Client: What surface of the target does this nanobody cover?

Consultant: A largely hydrophobic patch of loops and strands, bordered by basic side chains, on a peptidase A2 domain-containing protein from unclassified Candidatus Altiarchaeales. All the structures and binding outcomes here are computed, and none is measured.

Client: The target sequence is: MYSECTMKIKIKGNIPIITPIMIKGSREKIVRMLWDTGARVTMLSWKTLEFCGYEPYLIQKTASVTTANGVVECPIIKVREISLGKFKAKNIDVISHDIPELIRIEGLIGLNFIENFRVCIDYKKGCMEIE

The starting nanobody is: QVQLVESGGGVVQPGRSLRLSCAASGSSDPLFEVGWYRQAPGKQRELVASILVFFGLVNYADSVKGRFTISRDNSKNTMYLQMNSLKPEDTAVYYCYAIRVRIDDDDDQDFSDYWGQGTQVTVSS

The two are predicted to dock like this:
């Protein structure tokens, strides 16, 4: 059985905030991200993407993002790799978004990463399992 | 520590509009998520709309998408739910909620949930 090969991550409360997540470009950065199955596409801060060597300000391709102040157009780029331990997604679309540093969360992991894996969240036990 | 006060509920005819308000007080600490749940008689509480405050992102239940609009006035620490084209199926007690998340330098996460007492919305002929 594959259960012993799964990654188990403790989560607190109803909000799965996951680290360490590796973002790869010409440089690598470990970040903390919100695990959000309600988001279709993964999102990262401008500062994180720029640190990793991407130039979102030069990108003409955009995605529409619904915000509390209406719909905005945000650059969408291909990130070389995003990984959580052995679980990797390569050449993955990522929306560049203006995220304040106050909360120490650099982005959110969306379905375009999550759908590549089998994921189970048990909120009563505070555990997320990935296989 | 955070206190939430709802207002704006009432009885209206189908097709009409209501605007709910939720004022937050008590703590100046920033909120991570705010929004509205509702509970109809005999049903489980369901999410209606939410704002991930630091991301500015909004989510709506499919049943209200296009009819309801959530918004926030940061200067008044108040959020709103504009409910248009109301249907009898929207009859419920509506609760505002807020979540605060703190992450310290040691990656300890601290979550606080806050809920209002609810406001009744009734849509009937």
């Amino acid at each position: 059985m594959y259960s012993e090969c799964t990654m188990k991550i403790k989560i607190k409360g109803n909000i799965p905030i996951i680290t360490p997540i590796m973002i790869k470009g010409s440089r690598e950065k470990i970040v903390r991200m919100l695990w959000d199955t309600g988001a279709r596409v993964t999102m990262l801060s401008w500062k994180t993407l720029e640190f990793c060597g991407y130039e979102p300000y030069l990108i003409q391709k955009t995605a529409s993002v619904t915000t509390a102040n209406g719909v905005v157009e945000c650059p969408i780029i291909k990130v070389r790799e995003i990984s959580l331990g052995k679980f990797k997604a390569k050449n993955i679309d990522v929306i560049s978004h203006d995220i304040p540093e106050l909360i120490r969360i650099e982005g959110l992991i969306g379905l375009n990463f999550i759908e590549n894996f089998r994921v189970c969240i048990d909120y009563k036990k505070g555990c997320m399992e990935i296989e | 520590q955070v206190q939430l006060v709802e207002s704006g509920g009432g009885v209206v005819q189908p097709g009409r509009s209501l605007r709910l308000s939720c004022a937050a007080s008590g703590s100046s600490d920033p909120l991570f998520e705010v929004g509205w749940y509702r509970q109809a008689p005999g049903k489980q509480r369901e999410l209606v709309a939410s704002i991930l405050v630091f991301f500015g992102l909004v989510n709506y239940a499919d049943s209200v998408k296009g009819r309801f609009t959530i918004s926030r006035d940061n200067s008044k620490n108040t959020m709103y739910l504009q409910m248009n084209s109301l249907k009898p199926e929207d009859t419920a007690v509506y609760y505002c909620y807020a979540i605060r998340v703190r992450i310290d330098d040691d990656d300890d996460q601290d979550f606080s949930d806050y809920w209002g007492q609810g406001t009744q919305v009734t849509v009937s002929s």

Numbering runs sequentially along each chain, with no antibody scheme. The binder's CDR2 residue F54 touches target P100, L102 and I103, while F55 meets target H97, I99, I103, G107 and L108. In CDR3, F111 covers target K12, I15 and I17. How do F54R, F55Y and F111M change affinity?

Consultant: They probably lower it sharply, and no reliable pose is predicted. A charge among hydrophobic residues may be costly, though any of the three mutations could contribute.

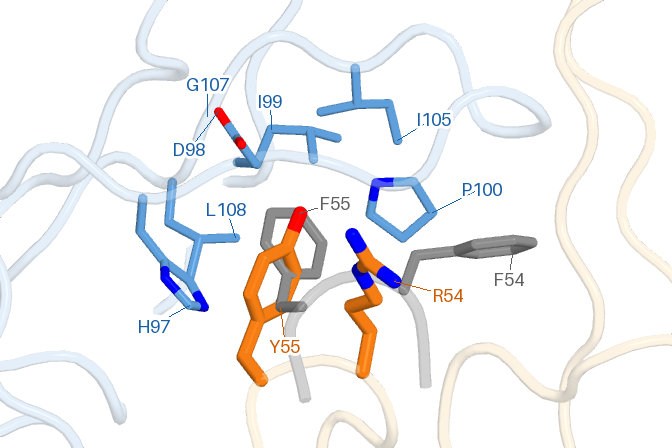
F55Y and F54R near target H97, I99, P100 and L108, with old side chains gray, new ones orange and target residues blue. Here and below, any dashes link polar atoms that lie close in one sampled model; the discussion ignores those that don't recur across predictions.

Client: How do D105M, D107P and F111W in CDR3 alter recognition? The aspartates pair with target R104 and R32 respectively, and F111 lies against target K12, I15 and I17.

Consultant: Predicted recognition worsens greatly, leaving the binder's placement uncertain. Removing two charge partners, constraining the loop and enlarging a ring are all plausible causes.

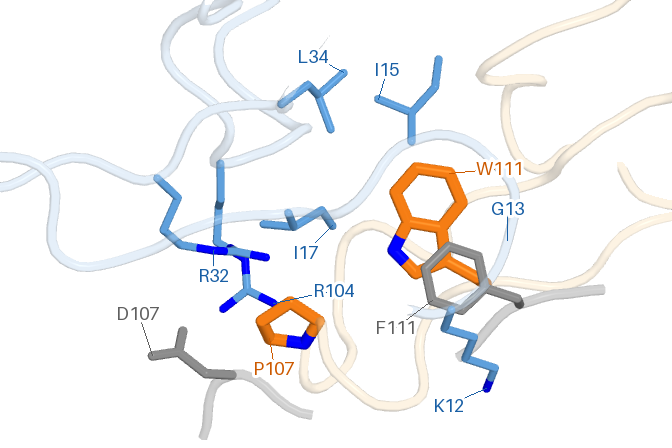
F111W and D107P near target I15, I17, R32 and R104.

Client: Do G56N, R100Y and I103V disrupt association? G56 in CDR2 shares a backbone hydrogen bond with target A68. In CDR3, R100 has no stable contact, and binder I103 touches target R32 and I105.

Consultant: No, association is predicted to improve, making this the working design. N56 only grazes target T66 through N69, and Y100 makes no lasting contact. Binder V103 and V101 both meet target I103, and binder D104 pairs with target K12, although some other contacts disappear. CDR3 may settle more favorably, but no single mutation can take the credit.

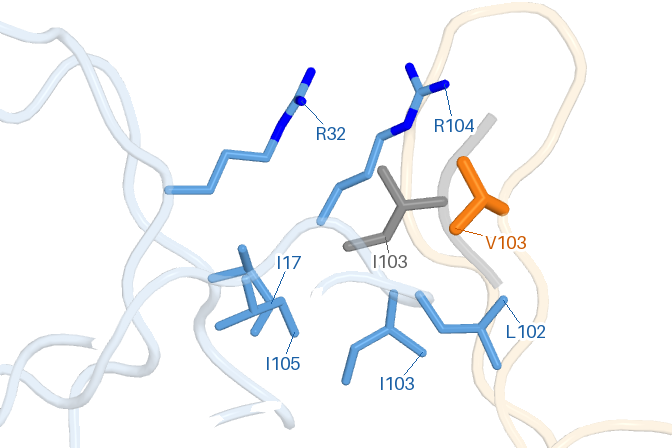
Binder I103V near target R32, I103 and I105.

Client: What do L52I, F55Y and F111Y do to affinity? L52 in CDR2 brushes target L34, D36 and L108; F55 meets target H97, I99, G107 and L108; F111 covers target I15 and I17.

Consultant: Predicted affinity falls steeply, with no dependable pose. The added hydroxyls may suit these nonpolar surroundings poorly, or isoleucine's branching may interfere.

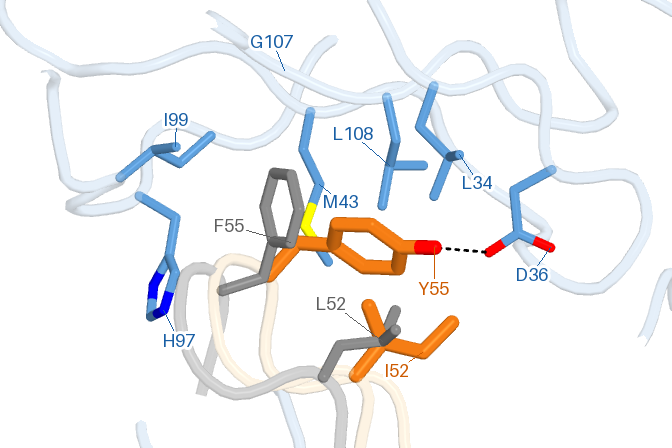
F55Y and L52I near target L34, H97, I99 and L108.

Client: How do V58A and Q109Y alter recognition? V58 in CDR2 lies along target T66 to A68, bonding to T66 backbone to backbone. Q109 in CDR3 touches target I105 and hydrogen-bonds to the backbone of target I103 and R104.

Consultant: Recognition is expected to improve, and both mutations carry forward. A58 keeps the backbone bond. Y109 spreads across target I17, R32, I103 and I105, still bonding to the I103 backbone. Its ring plausibly fills this patch better than glutamine, though alanine may also help.

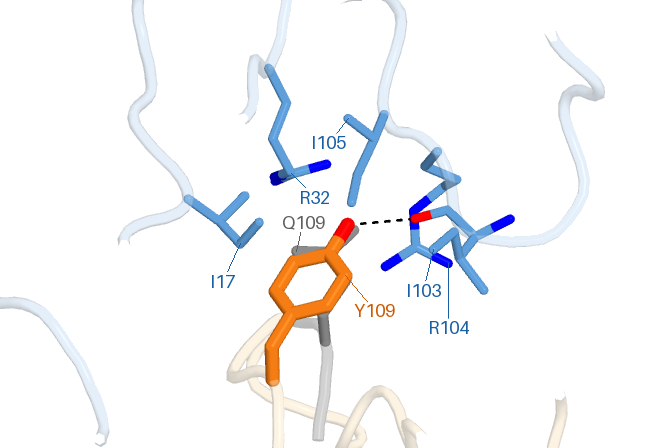
Q109Y near target I17, R32, I103 and I105.

Client: Do F32E and F54N disrupt association? F32 in CDR1 rests on target I15, L34 and I103, and F54 on target L102 and I103.

Consultant: Yes, the prediction is severe disruption, without a trustworthy pose. Trading two rings for charged or polar groups probably leaves this hydrophobic surface poorly covered.

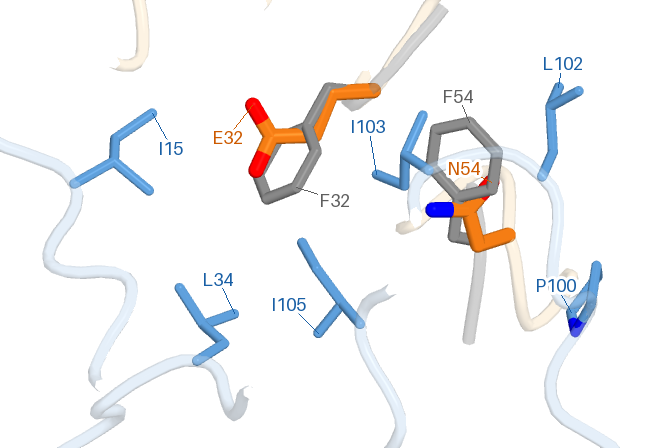
F32E and F54N, laid onto the earlier design's pose, near target I15, L34, L102 and I103.

Client: How do D104E and D108E in CDR3 change affinity? D104 now has no regular partner, and D108 only skims target K12.

Consultant: They are predicted to leave it about unchanged, so the working design stays. E104 remains unpaired, while E108 forms a salt bridge with target K12. That bridge may barely repay the cost of displacing water.

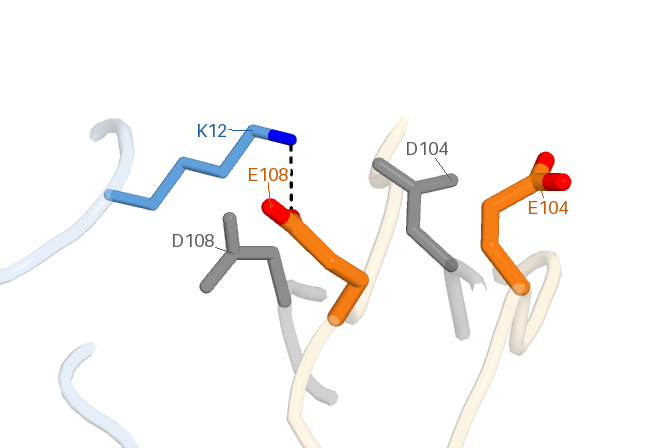
D108E and D104E with target K12.

Client: What happens to recognition with F32M and Y109N? F32 contacts target I15, L34 and I103, while Y109 spans target I17, R32, I103 and I105.

Consultant: Modelled recognition becomes much worse. M32 keeps target I15 and L34 but loses I103, and N109 makes only glancing contacts. Binder D107 also loses its salt bridges, suggesting that the rings help position other residues.

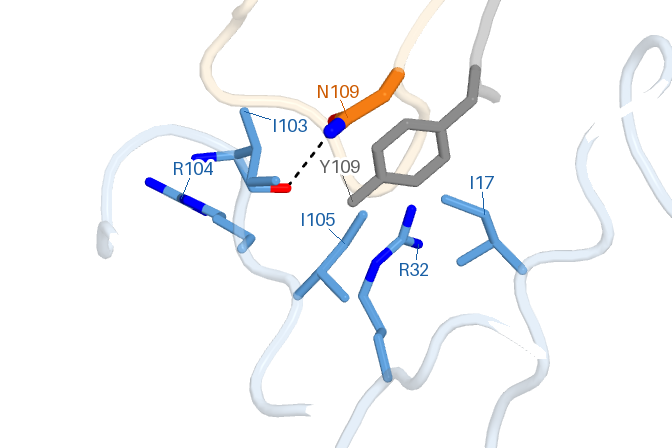
Y109N near target I17, R32, I103 and I105.

Client: Do D107E and D110Q in CDR3 disrupt association? D107 pairs with target R32 and R104, and D110 with target K12.

Consultant: No, computed association is essentially unaffected, and neither mutation is kept. E107 holds both arginines, while Q110 lets go of the lysine. The lost bridge may be dispensable, or offset by E107's added packing against target R32.

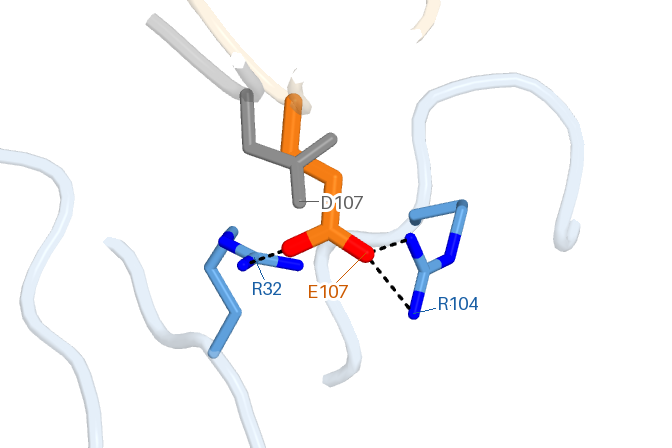
D107E with target R32 and R104.

Client: How do F55G and L57N in CDR2 change affinity? F55 sits among target L34, I99, I105, G107 and L108, its backbone bonding to H97. L57 touches target M43.

Consultant: Expected affinity drops greatly, and no convincing pose emerges. Stripping two hydrophobic side chains probably removes too much packing, and glycine may loosen the loop.

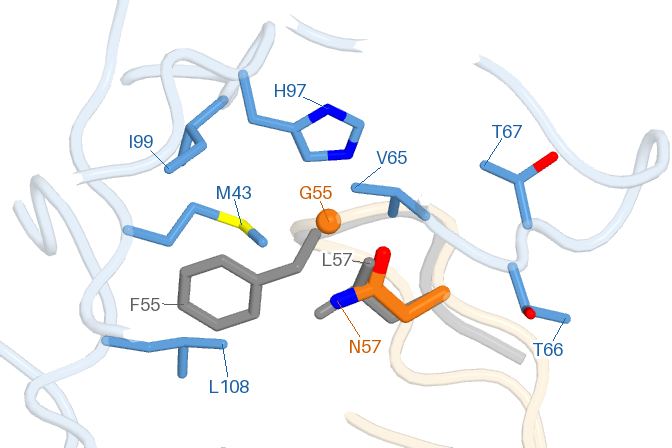
F55G and L57N, laid onto the earlier design's pose, near target M43, H97, I99 and L108.

Client: How do N56L, D108E and D110E alter recognition? N56 now hydrogen-bonds to target N69. D108 grazes target K12, and D110 pairs with it.

Consultant: Predicted recognition worsens. L56 makes a backbone bond with target A68 but loses the N69 bond. E108 takes over the lysine bridge, leaving E110 in faint contact. Since acidic changes in this stretch are tolerated in earlier designs, losing the asparagine is the likelier cause.

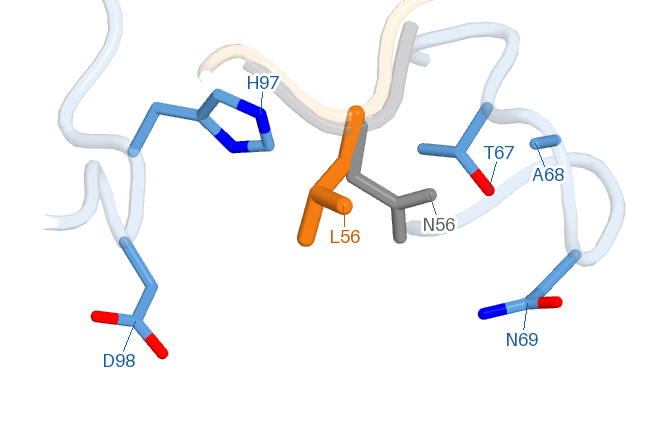
N56L near target T67, A68 and N69.

Client: Do I99M and D108N disrupt association? The binder's I99, in CDR3, rests on target I15, and D108 just reaches target K12.

Consultant: No, predicted association stays about level, and the working design stands. M99 still meets target I15, N108 has no persistent contact, and binder D104 gains a backbone bond to target R104. Methionine seems an adequate hydrophobic substitute.

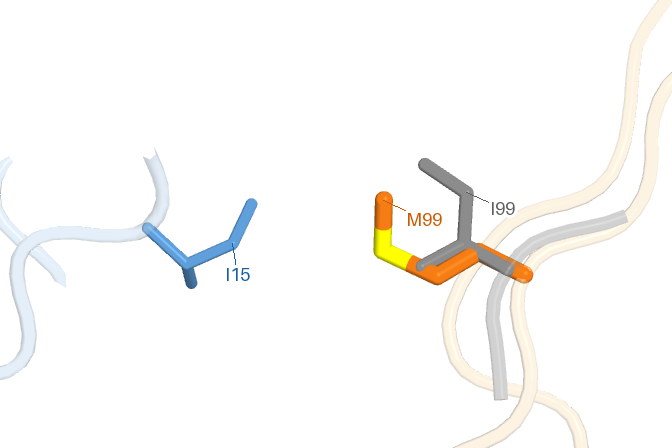
Binder I99M with target I15.

Client: What do F32Y, L57I and D110Y do to affinity? F32 touches target I15, L34 and I103, L57 meets target M43, and D110 pairs with target K12.

Consultant: They are expected to lower it. Y32 loses target I103, I57 keeps target M43, and Y110 leans on target K12 without a salt bridge. The M32 design loses the same I103 contact, hinting that phenylalanine fits best, although neither design isolates it.

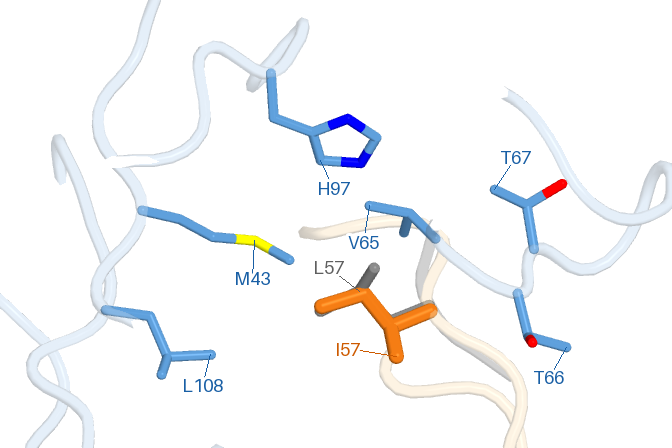
L57I near target M43, V65 and H97.

Client: How do F55T and I99L alter recognition? F55 contacts target L34, H97, I99, I105, G107 and L108, and the binder's own I99 touches target I15.

Consultant: Computed recognition improves, and both join the working design. T55 keeps the backbone bond to target H97 and packing against target I99 and L108, while L99 scarcely reaches target I15. Binder L52 gains target L108, F54 gains target L34, and N56 adds a backbone bond with target A68. A smaller residue at 55 may let its neighbors settle closer, though I99L could contribute.

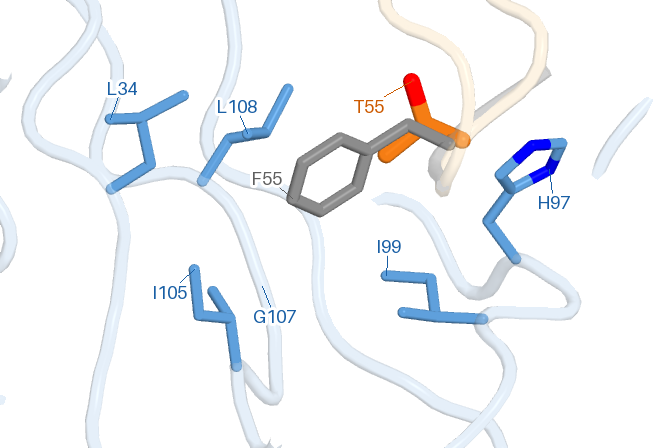
F55T near target L34, H97, I99 and L108.

Client: Do L52F and Y109I disrupt association? L52 lies against target L34 and L108. Y109 covers target I17, R32, I103 and I105 and bonds to the backbone of target I103 and R104.

Consultant: Yes, modelled association suffers badly, with no credible pose. Phenylalanine may crowd position 52, and isoleucine offers neither tyrosine's flat face nor its hydroxyl.

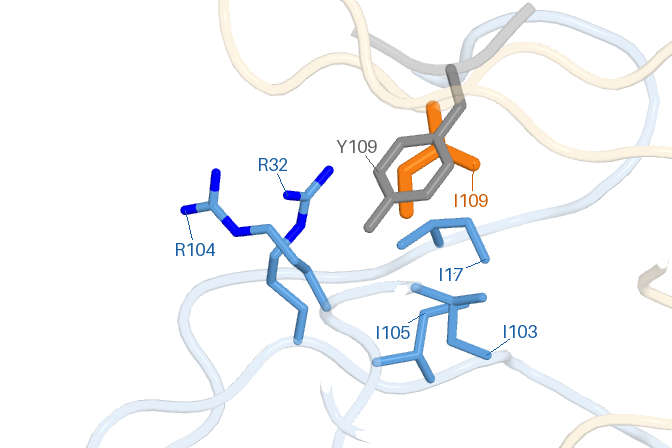
Y109I near target I17, R32, I103 and R104.

Client: How do T55Y and V103A change affinity? T55 contacts target H97, I99 and L108, and V103 touches target I103.

Consultant: Predicted affinity is far lower. Y55 keeps those contacts and adds packing and a hydrogen bond with target G107, while A103 loses its hold. Binder F54 and L57 shift partners, and Y109 loses its bond to target R104. Tyrosine may displace its neighbors despite making more contacts itself, and alanine may be too short.

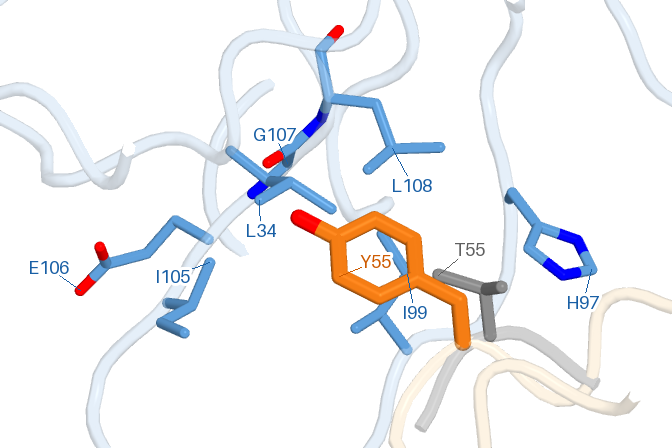
T55Y near target H97, I99, G107 and L108.

Client: How do N56G and A58V, which restore the starting residues, alter recognition? N56 hydrogen-bonds with target A68 and N69. A58 shares a backbone bond with target T66 and touches T67.

Consultant: Recognition is predicted to worsen. G56 keeps only the A68 bond. V58 touches target T66 through A68 but loses the backbone bond, and T55 loses target I99. Valine makes that bond in the starting design, so its fit probably depends on the surrounding loop.

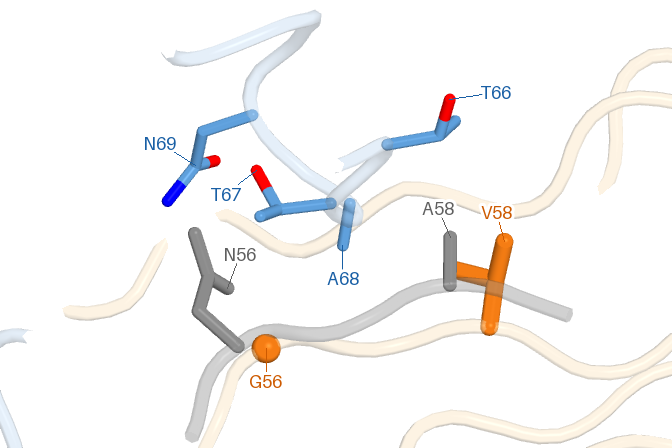
A58V and N56G near target T66, T67, A68 and N69.

Client: Do I51R and L57T in CDR2 disrupt association? I51 rests on target A68, and L57 on target M43 and V65.

Consultant: Yes, heavy disruption is expected, and the pose is unresolved. A long charged side chain and a short polar one probably match these nonpolar partners poorly.

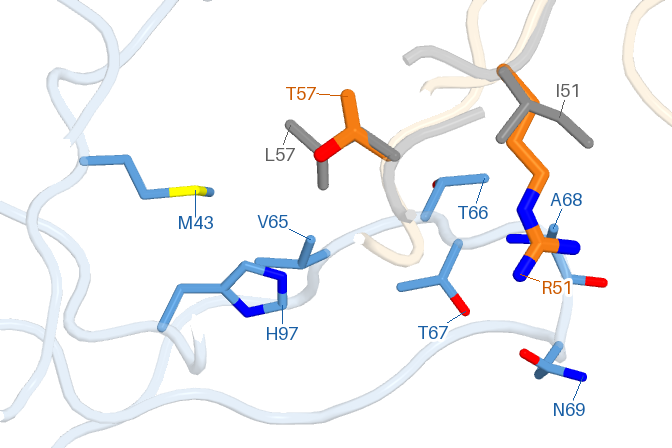
L57T and I51R, laid onto the earlier design's pose, near target M43, V65 and A68.

Client: Which design is best overall?

Consultant: The one carrying F55T, G56N, V58A, I99L, R100Y, I103V and Q109Y. It is predicted to bind far better than the starting nanobody, with a confidently modelled interface. Its sequence is: QVQLVESGGGVVQPGRSLRLSCAASGSSDPLFEVGWYRQAPGKQRELVASILVFTNLANYADSVKGRFTISRDNSKNTMYLQMNSLKPEDTAVYYCYALYVRVDDDDDYDFSDYWGQGTQVTVSS

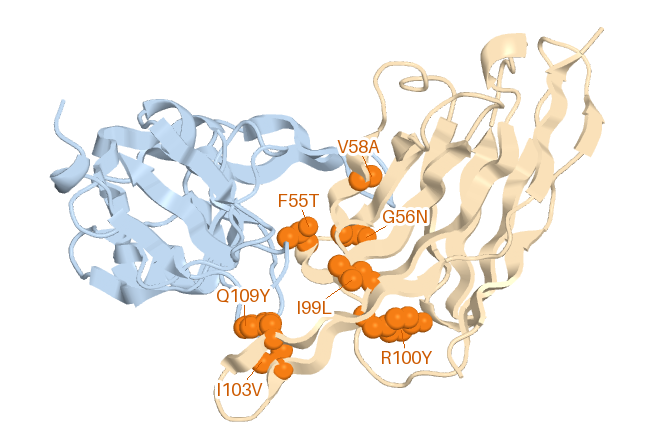
The whole final complex, with the target pale blue, the binder pale orange and side chains that differ from the start as orange spheres.

Client: So what does this target want from a binder?

Consultant: The predictions favor a hydrophobic center secured by hydrogen bonds, though each position's role is inferred from grouped mutations. On the binder, that means phenylalanines at 32 and 54 against target L34 and I103, another at 111 against target I15 and I17, and aliphatic side chains at 51, 52, 57 and 103. Tyrosine at 109 supplies both broad packing and bonds to the target's backbone.

In CDR2, they favor compact threonine at 55 beside target H97, asparagine at 56 for target A68 and N69, and small alanine at 58 against target T66. An acid at binder 107 suits target R32 and R104, while the acids facing target K12 seem more negotiable.

They argue against tyrosine at 55, extra bulk at 52 or 111, replacing the rings at 32 or 109, and charged or small polar residues at 51, 54 and 57.